A tryptophan, the only one in the binding site, lay in a loop of the target, an acyl-CoA thioesterase from Pseudonocardiales. The site also held an exposed strand, hydrophobic side chains and several arginines, and the binder was a 71-residue miniprotein. Every structure and binding outcome described here was computed, and none was measured.

The target sequence was: MTAYRTDVGVRWSDMDAFGHVNNACVVTLIEDARTELLFSRAALDARGGGLDQGLLVARLSVHYQRPLCYTSVPARVTLWVATVRAAWFDMDYEVVDGSSGQRVATARTQLVPFDLSAERPRRLTDAERAFLADYRVDSAGGG

The starting binder was: GRPPILYADPGVEIDYSEVELVDEEDGIVLYRGKETFINPDDGEEYIPIYFYFDDEEHPNEIYLFYIRVEN

Binder residues 4, 6 and 8 made backbone hydrogen bonds with the target's Leu55 and Val57, pairing strand with strand. The binder's sheet covered hydrophobic residues, while its acidic side chains met arginines. Each variant was compared with the baseline, the best design up to that point.

The first variant was Asp26→Tyr, in a binder loop. The aspartate had rested against the target's Arg123 and formed a backbone hydrogen bond with it. Predicted binding was about the same. Tyrosine kept the hydrogen bond and touched the target's Ala86 instead, while the binder's Asp23 gained a salt bridge to Arg123. One set of contacts seemed to substitute for another, and the change was not kept.

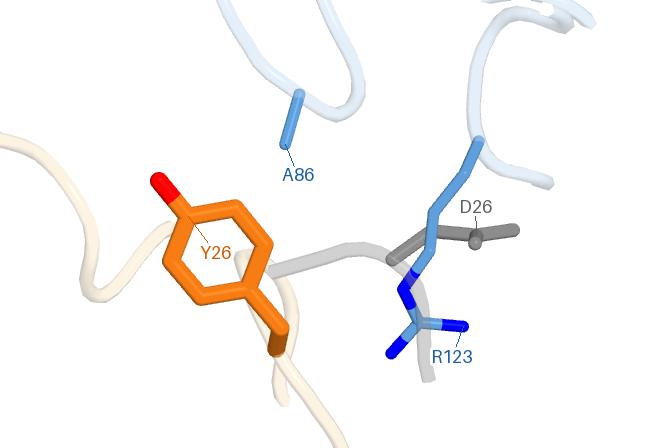
Asp26→Tyr near the target's Ala86 and Arg123, with the old binder laid onto the new pose, the old side chain gray, the new one orange and target residues blue. Throughout, dashed lines are the polar contacts of just the one model drawn; only those that persist from model to model count as bonds in the text.

In Gly27→Glu/Phe65→Val, the loop glycine had no steady target contact, whereas Phe65, on the binder's last strand, lay across the target's Leu56, Phe114 and Pro121. This variant had weaker predicted binding. Glu27 formed a salt bridge with Arg123, but Val65 reached only Leu56. The lost hydrophobic cover may have outweighed the new charge pair, although replacing a loop glycine can carry its own cost.

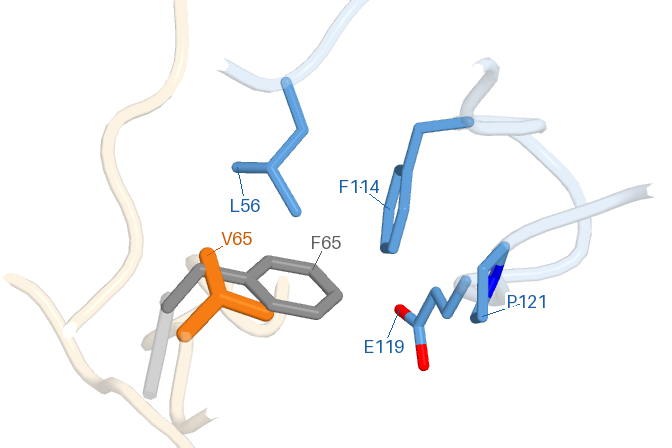
Phe65→Val with the target's Leu56, Phe114, Glu119 and Pro121.

Glu57→Gln/Phe65→Met replaced the same phenylalanine, together with a loop glutamate that paired with the target's Arg85. Binding was predicted to be weaker. Gln57 lost the salt bridge and leaned on the target's Trp88, and Met65 reached Leu56 and Phe114 but not Pro121. The binder's Arg2 also lost its salt bridge to the target's Glu31. Either change could have been responsible, since one removed a charge and the other a broad, rigid ring.

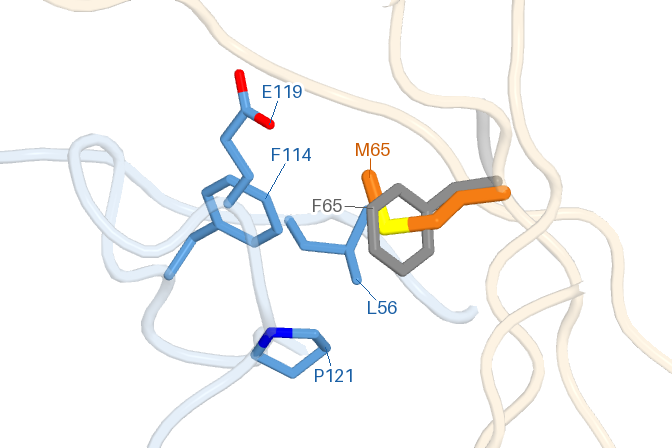
Phe65→Met with the target's Leu56, Phe114, Glu119 and Pro121.

Pro4→Phe/Ile28→Trp introduced aromatic rings at two sites. Pro4, just before the binder's first strand, hydrogen-bonded through its backbone to the target's Leu55 and touched Leu116. Ile28, on the third strand, sat against the target's Ala87, Pro121 and Arg122. Predicted binding weakened. The binder shifted, leaving Phe4 without a steady contact and Trp28 only grazing Arg123. One or both rings were probably too bulky for the original arrangement.

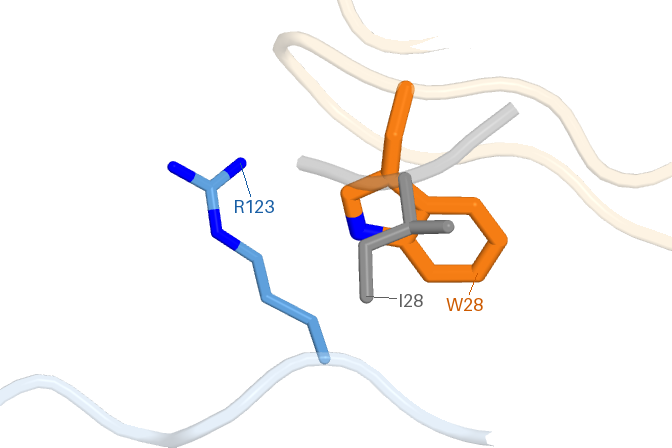
Ile28→Trp near the target's Arg123, with the old binder laid onto the new pose.

Glu25→Lys reversed a charge on the binder's second strand, where the glutamate had only brushed the target's Arg120. Predicted binding became stronger, and this variant became the baseline. Lys25 lay against Arg120 and formed a backbone hydrogen bond with it, despite bringing like charges close. A lysine has a long hydrocarbon stem, and the closer fit perhaps counted for more than the repulsion.

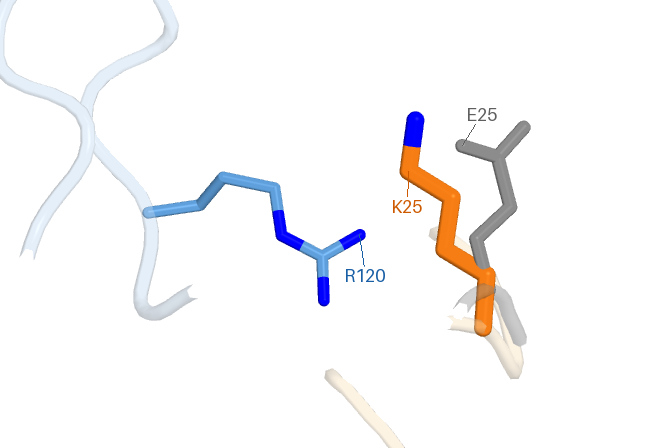
Glu25→Lys beside the target's Arg120.

Next came Asp26→Glu/Phe51→Leu. Asp26 rested on the target's Arg123, and Phe51, on the fifth strand, touched the target's Leu56 and Pro121. The result was weaker predicted binding. The longer Glu26 added a salt bridge and a backbone hydrogen bond to Arg123, but Leu51 no longer reached Leu56, and Lys25 stopped packing against Arg120. As in the second variant, a new salt bridge apparently failed to make up for thinner packing.

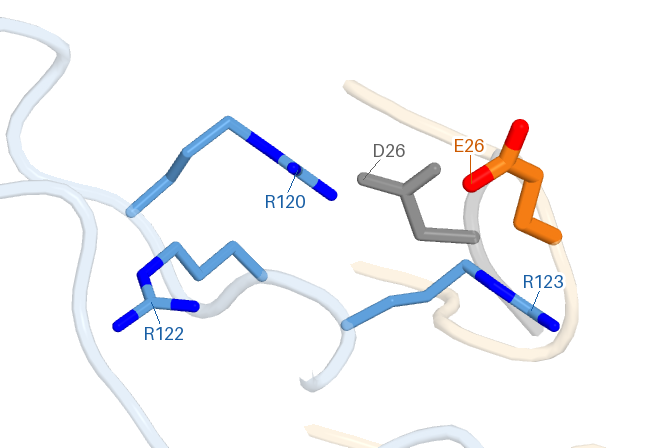
Asp26→Glu with the target's Arg120, Arg122 and Arg123.

Pro3→Gly/Ile5→Glu altered the binder's amino-terminal segment. Pro3 touched the target's Phe39 and Asp52, and Ile5 touched Glu31 and Phe39. There was no clear change in predicted binding, and the baseline stood. Gly3 made no steady contact, while Glu5 paired with the target's Arg34 but also approached the like-charged Glu31. The binder's Pro4 took over contact with Phe39, so gains and losses may have balanced.

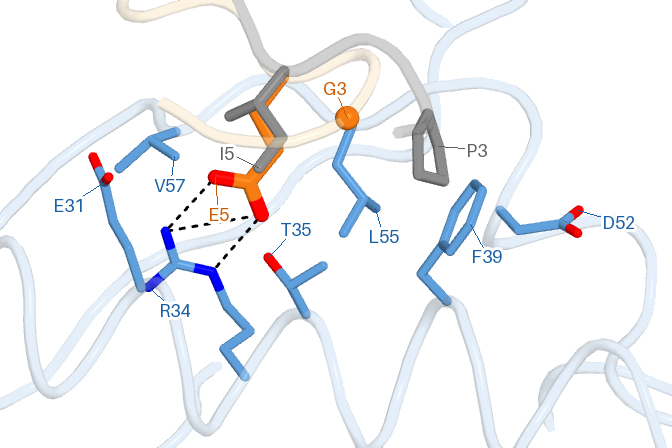
Pro3→Gly/Ile5→Glu with the target's Glu31, Arg34, Thr35, Phe39, Asp52, Leu55 and Val57.

Pro4→Ile/Phe65→Ile revisited two positions. Pro4 lay against the target's Gly54 and Leu116 and bonded to the Leu55 backbone, while Phe65 spanned Leu56, Phe114 and Pro121. This pair gave weaker predicted binding. Ile4 retained all but the Gly54 contact, whereas Ile65 touched only Leu56, though the binder's Ile67 picked up Phe114. Every replacement of Phe65 had lost Pro121 and fared worse, which suggested a need for the ring, but none was tested alone.

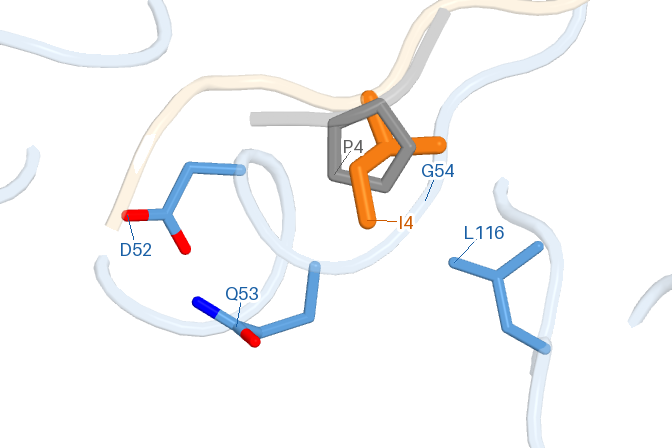
Pro4→Ile with the target's Asp52, Gln53, Gly54 and Leu116.

Asp23→Leu/Phe53→Trp changed the binder's second and fifth strands. Asp23 made a salt bridge with the target's Arg120, and Phe53 fitted against Ala87, Trp88 and Val112. Predicted binding was far weaker. No reliable pose emerged, so the new contacts could not be read. Leucine could not sustain the salt bridge and tryptophan may have crowded its neighbors, but the two effects could not be separated.

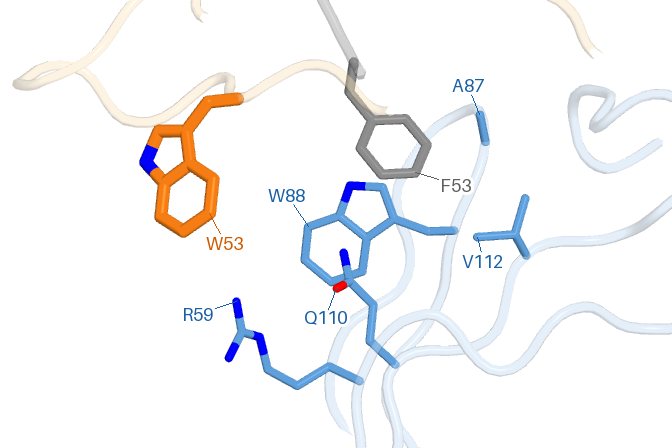
Phe53→Trp laid onto the earlier design's pose, with the target's Arg59, Ala87, Trp88, Gln110 and Val112.

In Glu61→Arg/Tyr63→Leu, the loop glutamate had paired with the target's Arg59. The tyrosine, on the last strand, had covered the target's Ala58 and hydrogen-bonded to Gln110. Binding was predicted to be much weaker, and the model could not place the binder with confidence. An arginine here would face another positive charge, and leucine has no hydroxyl to offer Gln110. Either could plausibly have disrupted the interface.

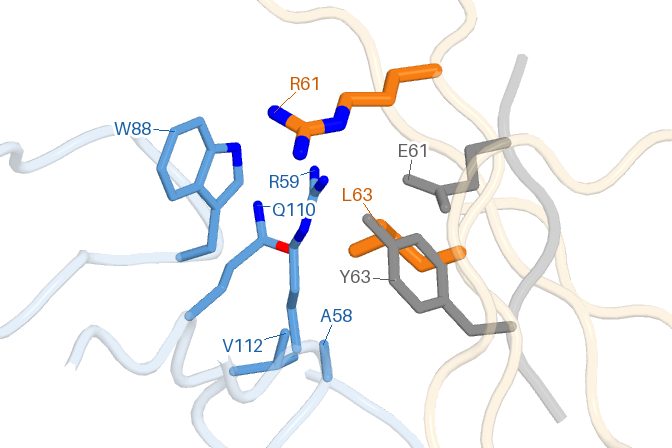
Glu61→Arg/Tyr63→Leu with the target's Ala58, Arg59, Trp88, Gln110 and Val112.

Glu56→Pro changed a binder loop residue that had no steady contact with the target. Predicted binding was essentially unchanged. The proline made no lasting contact either, and the loop appeared to tolerate its rigidity. The baseline was retained.

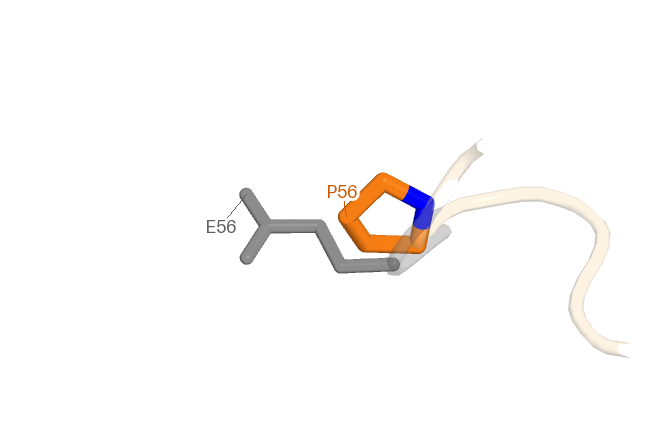
Glu56→Pro, with no target residue close enough to be drawn.

Arg2→Pro/His58→Asp involved two binder loops. Arg2 had no steady contact in the current baseline, while His58 lay against the target's Trp88 and hydrogen-bonded to it. Stronger binding was predicted, and both changes were carried forward. Asp58 kept a hydrogen bond to Trp88 and added a salt bridge to Arg85, while the binder's Pro59 now packed against Trp88. Pro2 stayed clear of the target. The contacts pointed to the aspartate, which suited both target residues, but a contribution from Pro2 could not be excluded.

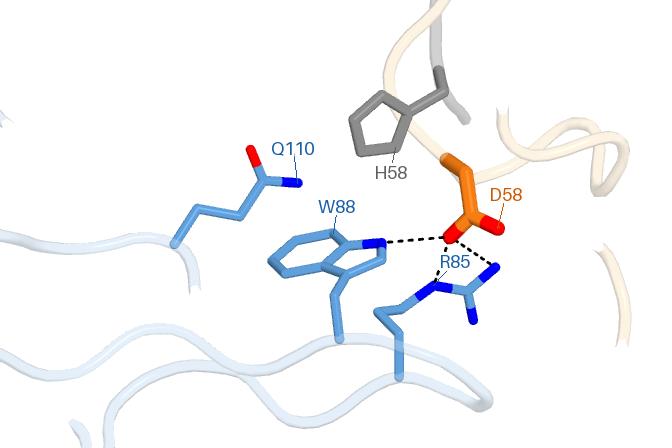
His58→Asp with the target's Arg85, Trp88 and Gln110.

Leu6→Phe/Glu56→Pro combined a first-strand change with the loop proline tried earlier. Leu6 bonded to the backbone of the target's Leu55 and Val57 and touched Leu56 and Phe114, whereas Glu56 had no steady partner. Predicted binding was stronger, making this the new baseline. Phe6 kept the same partners, Pro56 gained none, and the binder's Asp26 picked up the target's Arg122. Since the proline alone had made no difference on the previous baseline, Phe6 was the likelier cause, perhaps by covering the same hydrophobic surface more fully.

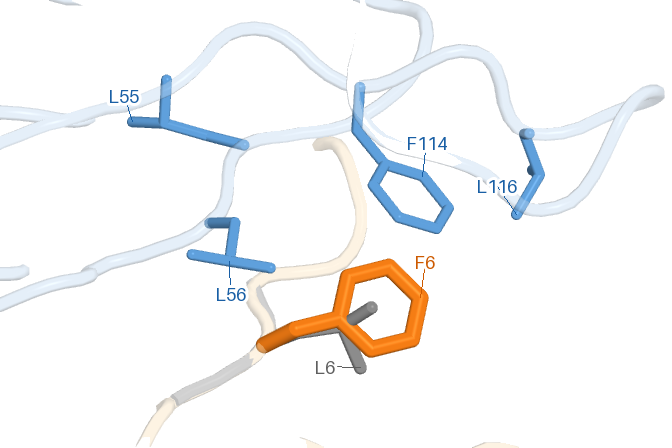
Leu6→Phe with the target's Leu55, Leu56, Phe114 and Leu116.

Ile62→Val shortened a binder loop residue that made no regular contact with the target. Predicted binding stayed about level, and the change was dropped. Valine likewise found no partner, so the missing methyl group probably mattered little.

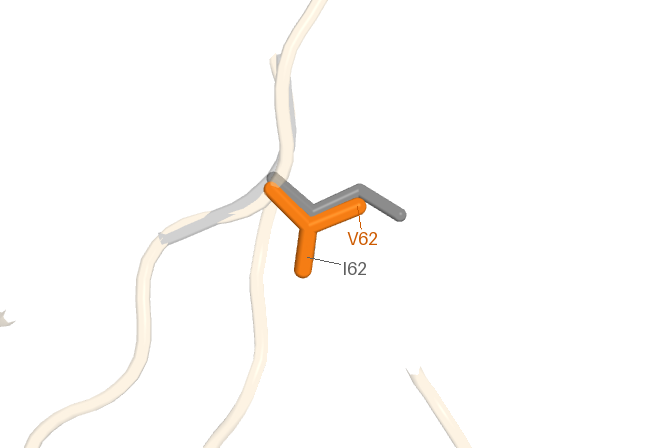
Ile62→Val, with no target residue close enough to be drawn.

Leu21→Phe/Ile47→Val altered residues on the binder's second and fifth strands, neither in steady contact with the target. The baseline stood, as predicted binding hardly moved. Both new side chains remained off the interface. Contacts appeared elsewhere, including hydrogen bonds to the target's Arg120 and Arg123, but brought no evident benefit.

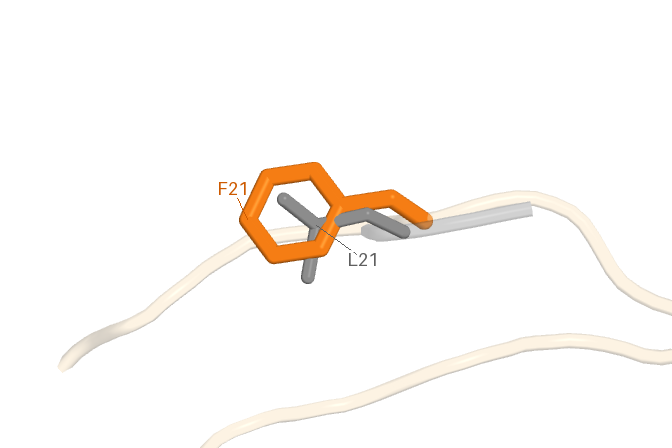
Leu21→Phe, with no target residue close enough to be drawn.

Ile47→Val/Ile49→Leu made conservative changes to fifth-strand residues that lacked steady target contacts. Predicted binding was comparable, and neither change was adopted. Leu49 just grazed the target's Glu119. The binder's Phe6 gained contact with Leu116 while its Leu30 lost Pro121, and such small adjustments may have cancelled.

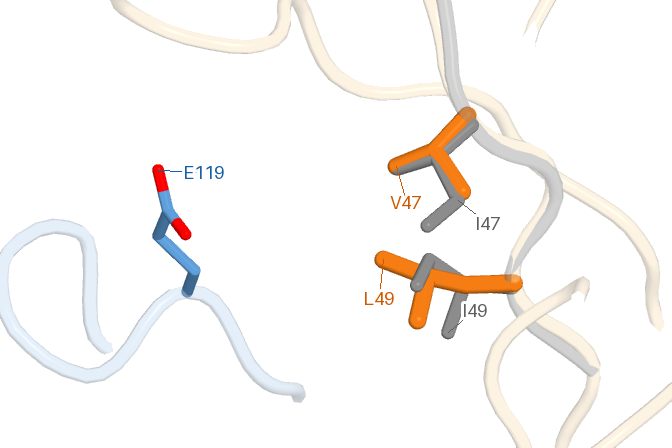
Ile47→Val/Ile49→Leu with the target's Glu119.

Gly33→Ala/Asp41→Asn changed a third-strand glycine and a loop aspartate of the binder, neither steadily touching the target. Predicted binding came out weaker. The new residues also stayed off the target, so the contacts did not explain the result. An effect on the binder's own fold was possible.

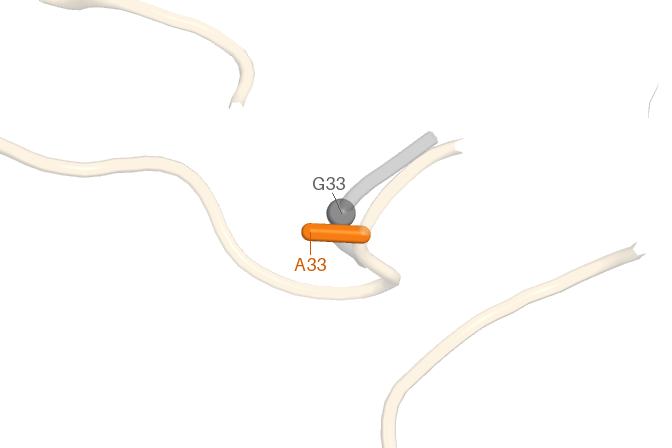
Gly33→Ala, with no target residue close enough to be drawn.

The best design overall carried Arg2→Pro/Leu6→Phe/Glu25→Lys/Glu56→Pro/His58→Asp. Its interface was modelled with confidence, and its predicted binding was far stronger than that of the starting binder.

Its sequence was: GPPPIFYADPGVEIDYSEVELVDEKDGIVLYRGKETFINPDDGEEYIPIYFYFDDPEDPNEIYLFYIRVEN

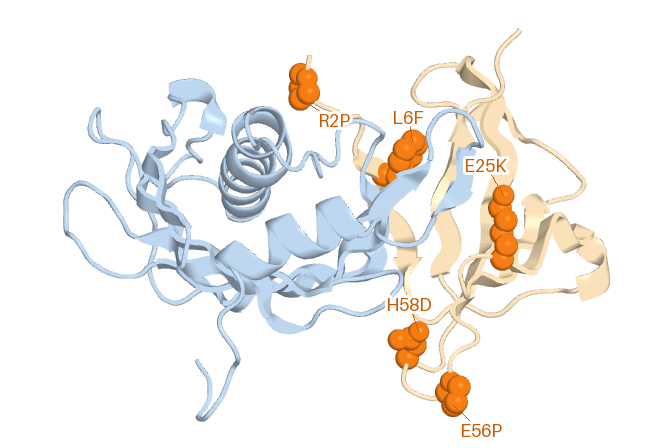
The whole final complex, with the target pale blue, the binder pale orange and the side chains that differ from the start as orange spheres.

The predictions favored a binder that paired its first strand with the target's Leu55 and Val57 and covered the adjoining Leu56, Phe114 and Pro121 with phenylalanines at positions 6, 51 and 65. The best design also kept Pro4 beside Leu55, Ile28 against Ala87 and Pro121, Phe53 against Trp88, and Tyr63 bonded to Gln110. Around this core, the predictions favored acidic binder residues facing target arginines: Asp23 at Arg120, Glu61 at Arg59, and Glu57 and Asp58 at Arg85. Position 25 was the exception, where a lysine lying against Arg120 did better than glutamate.

The changes to avoid, inferred mostly from paired variants, were smaller side chains at binder positions 51 and 65, bulky rings at 4, 28 and 53, and loss of the established salt bridges or the Tyr63 hydroxyl. An extra salt bridge to the target's Arg123 did not rescue predicted binding when hydrophobic cover was lost.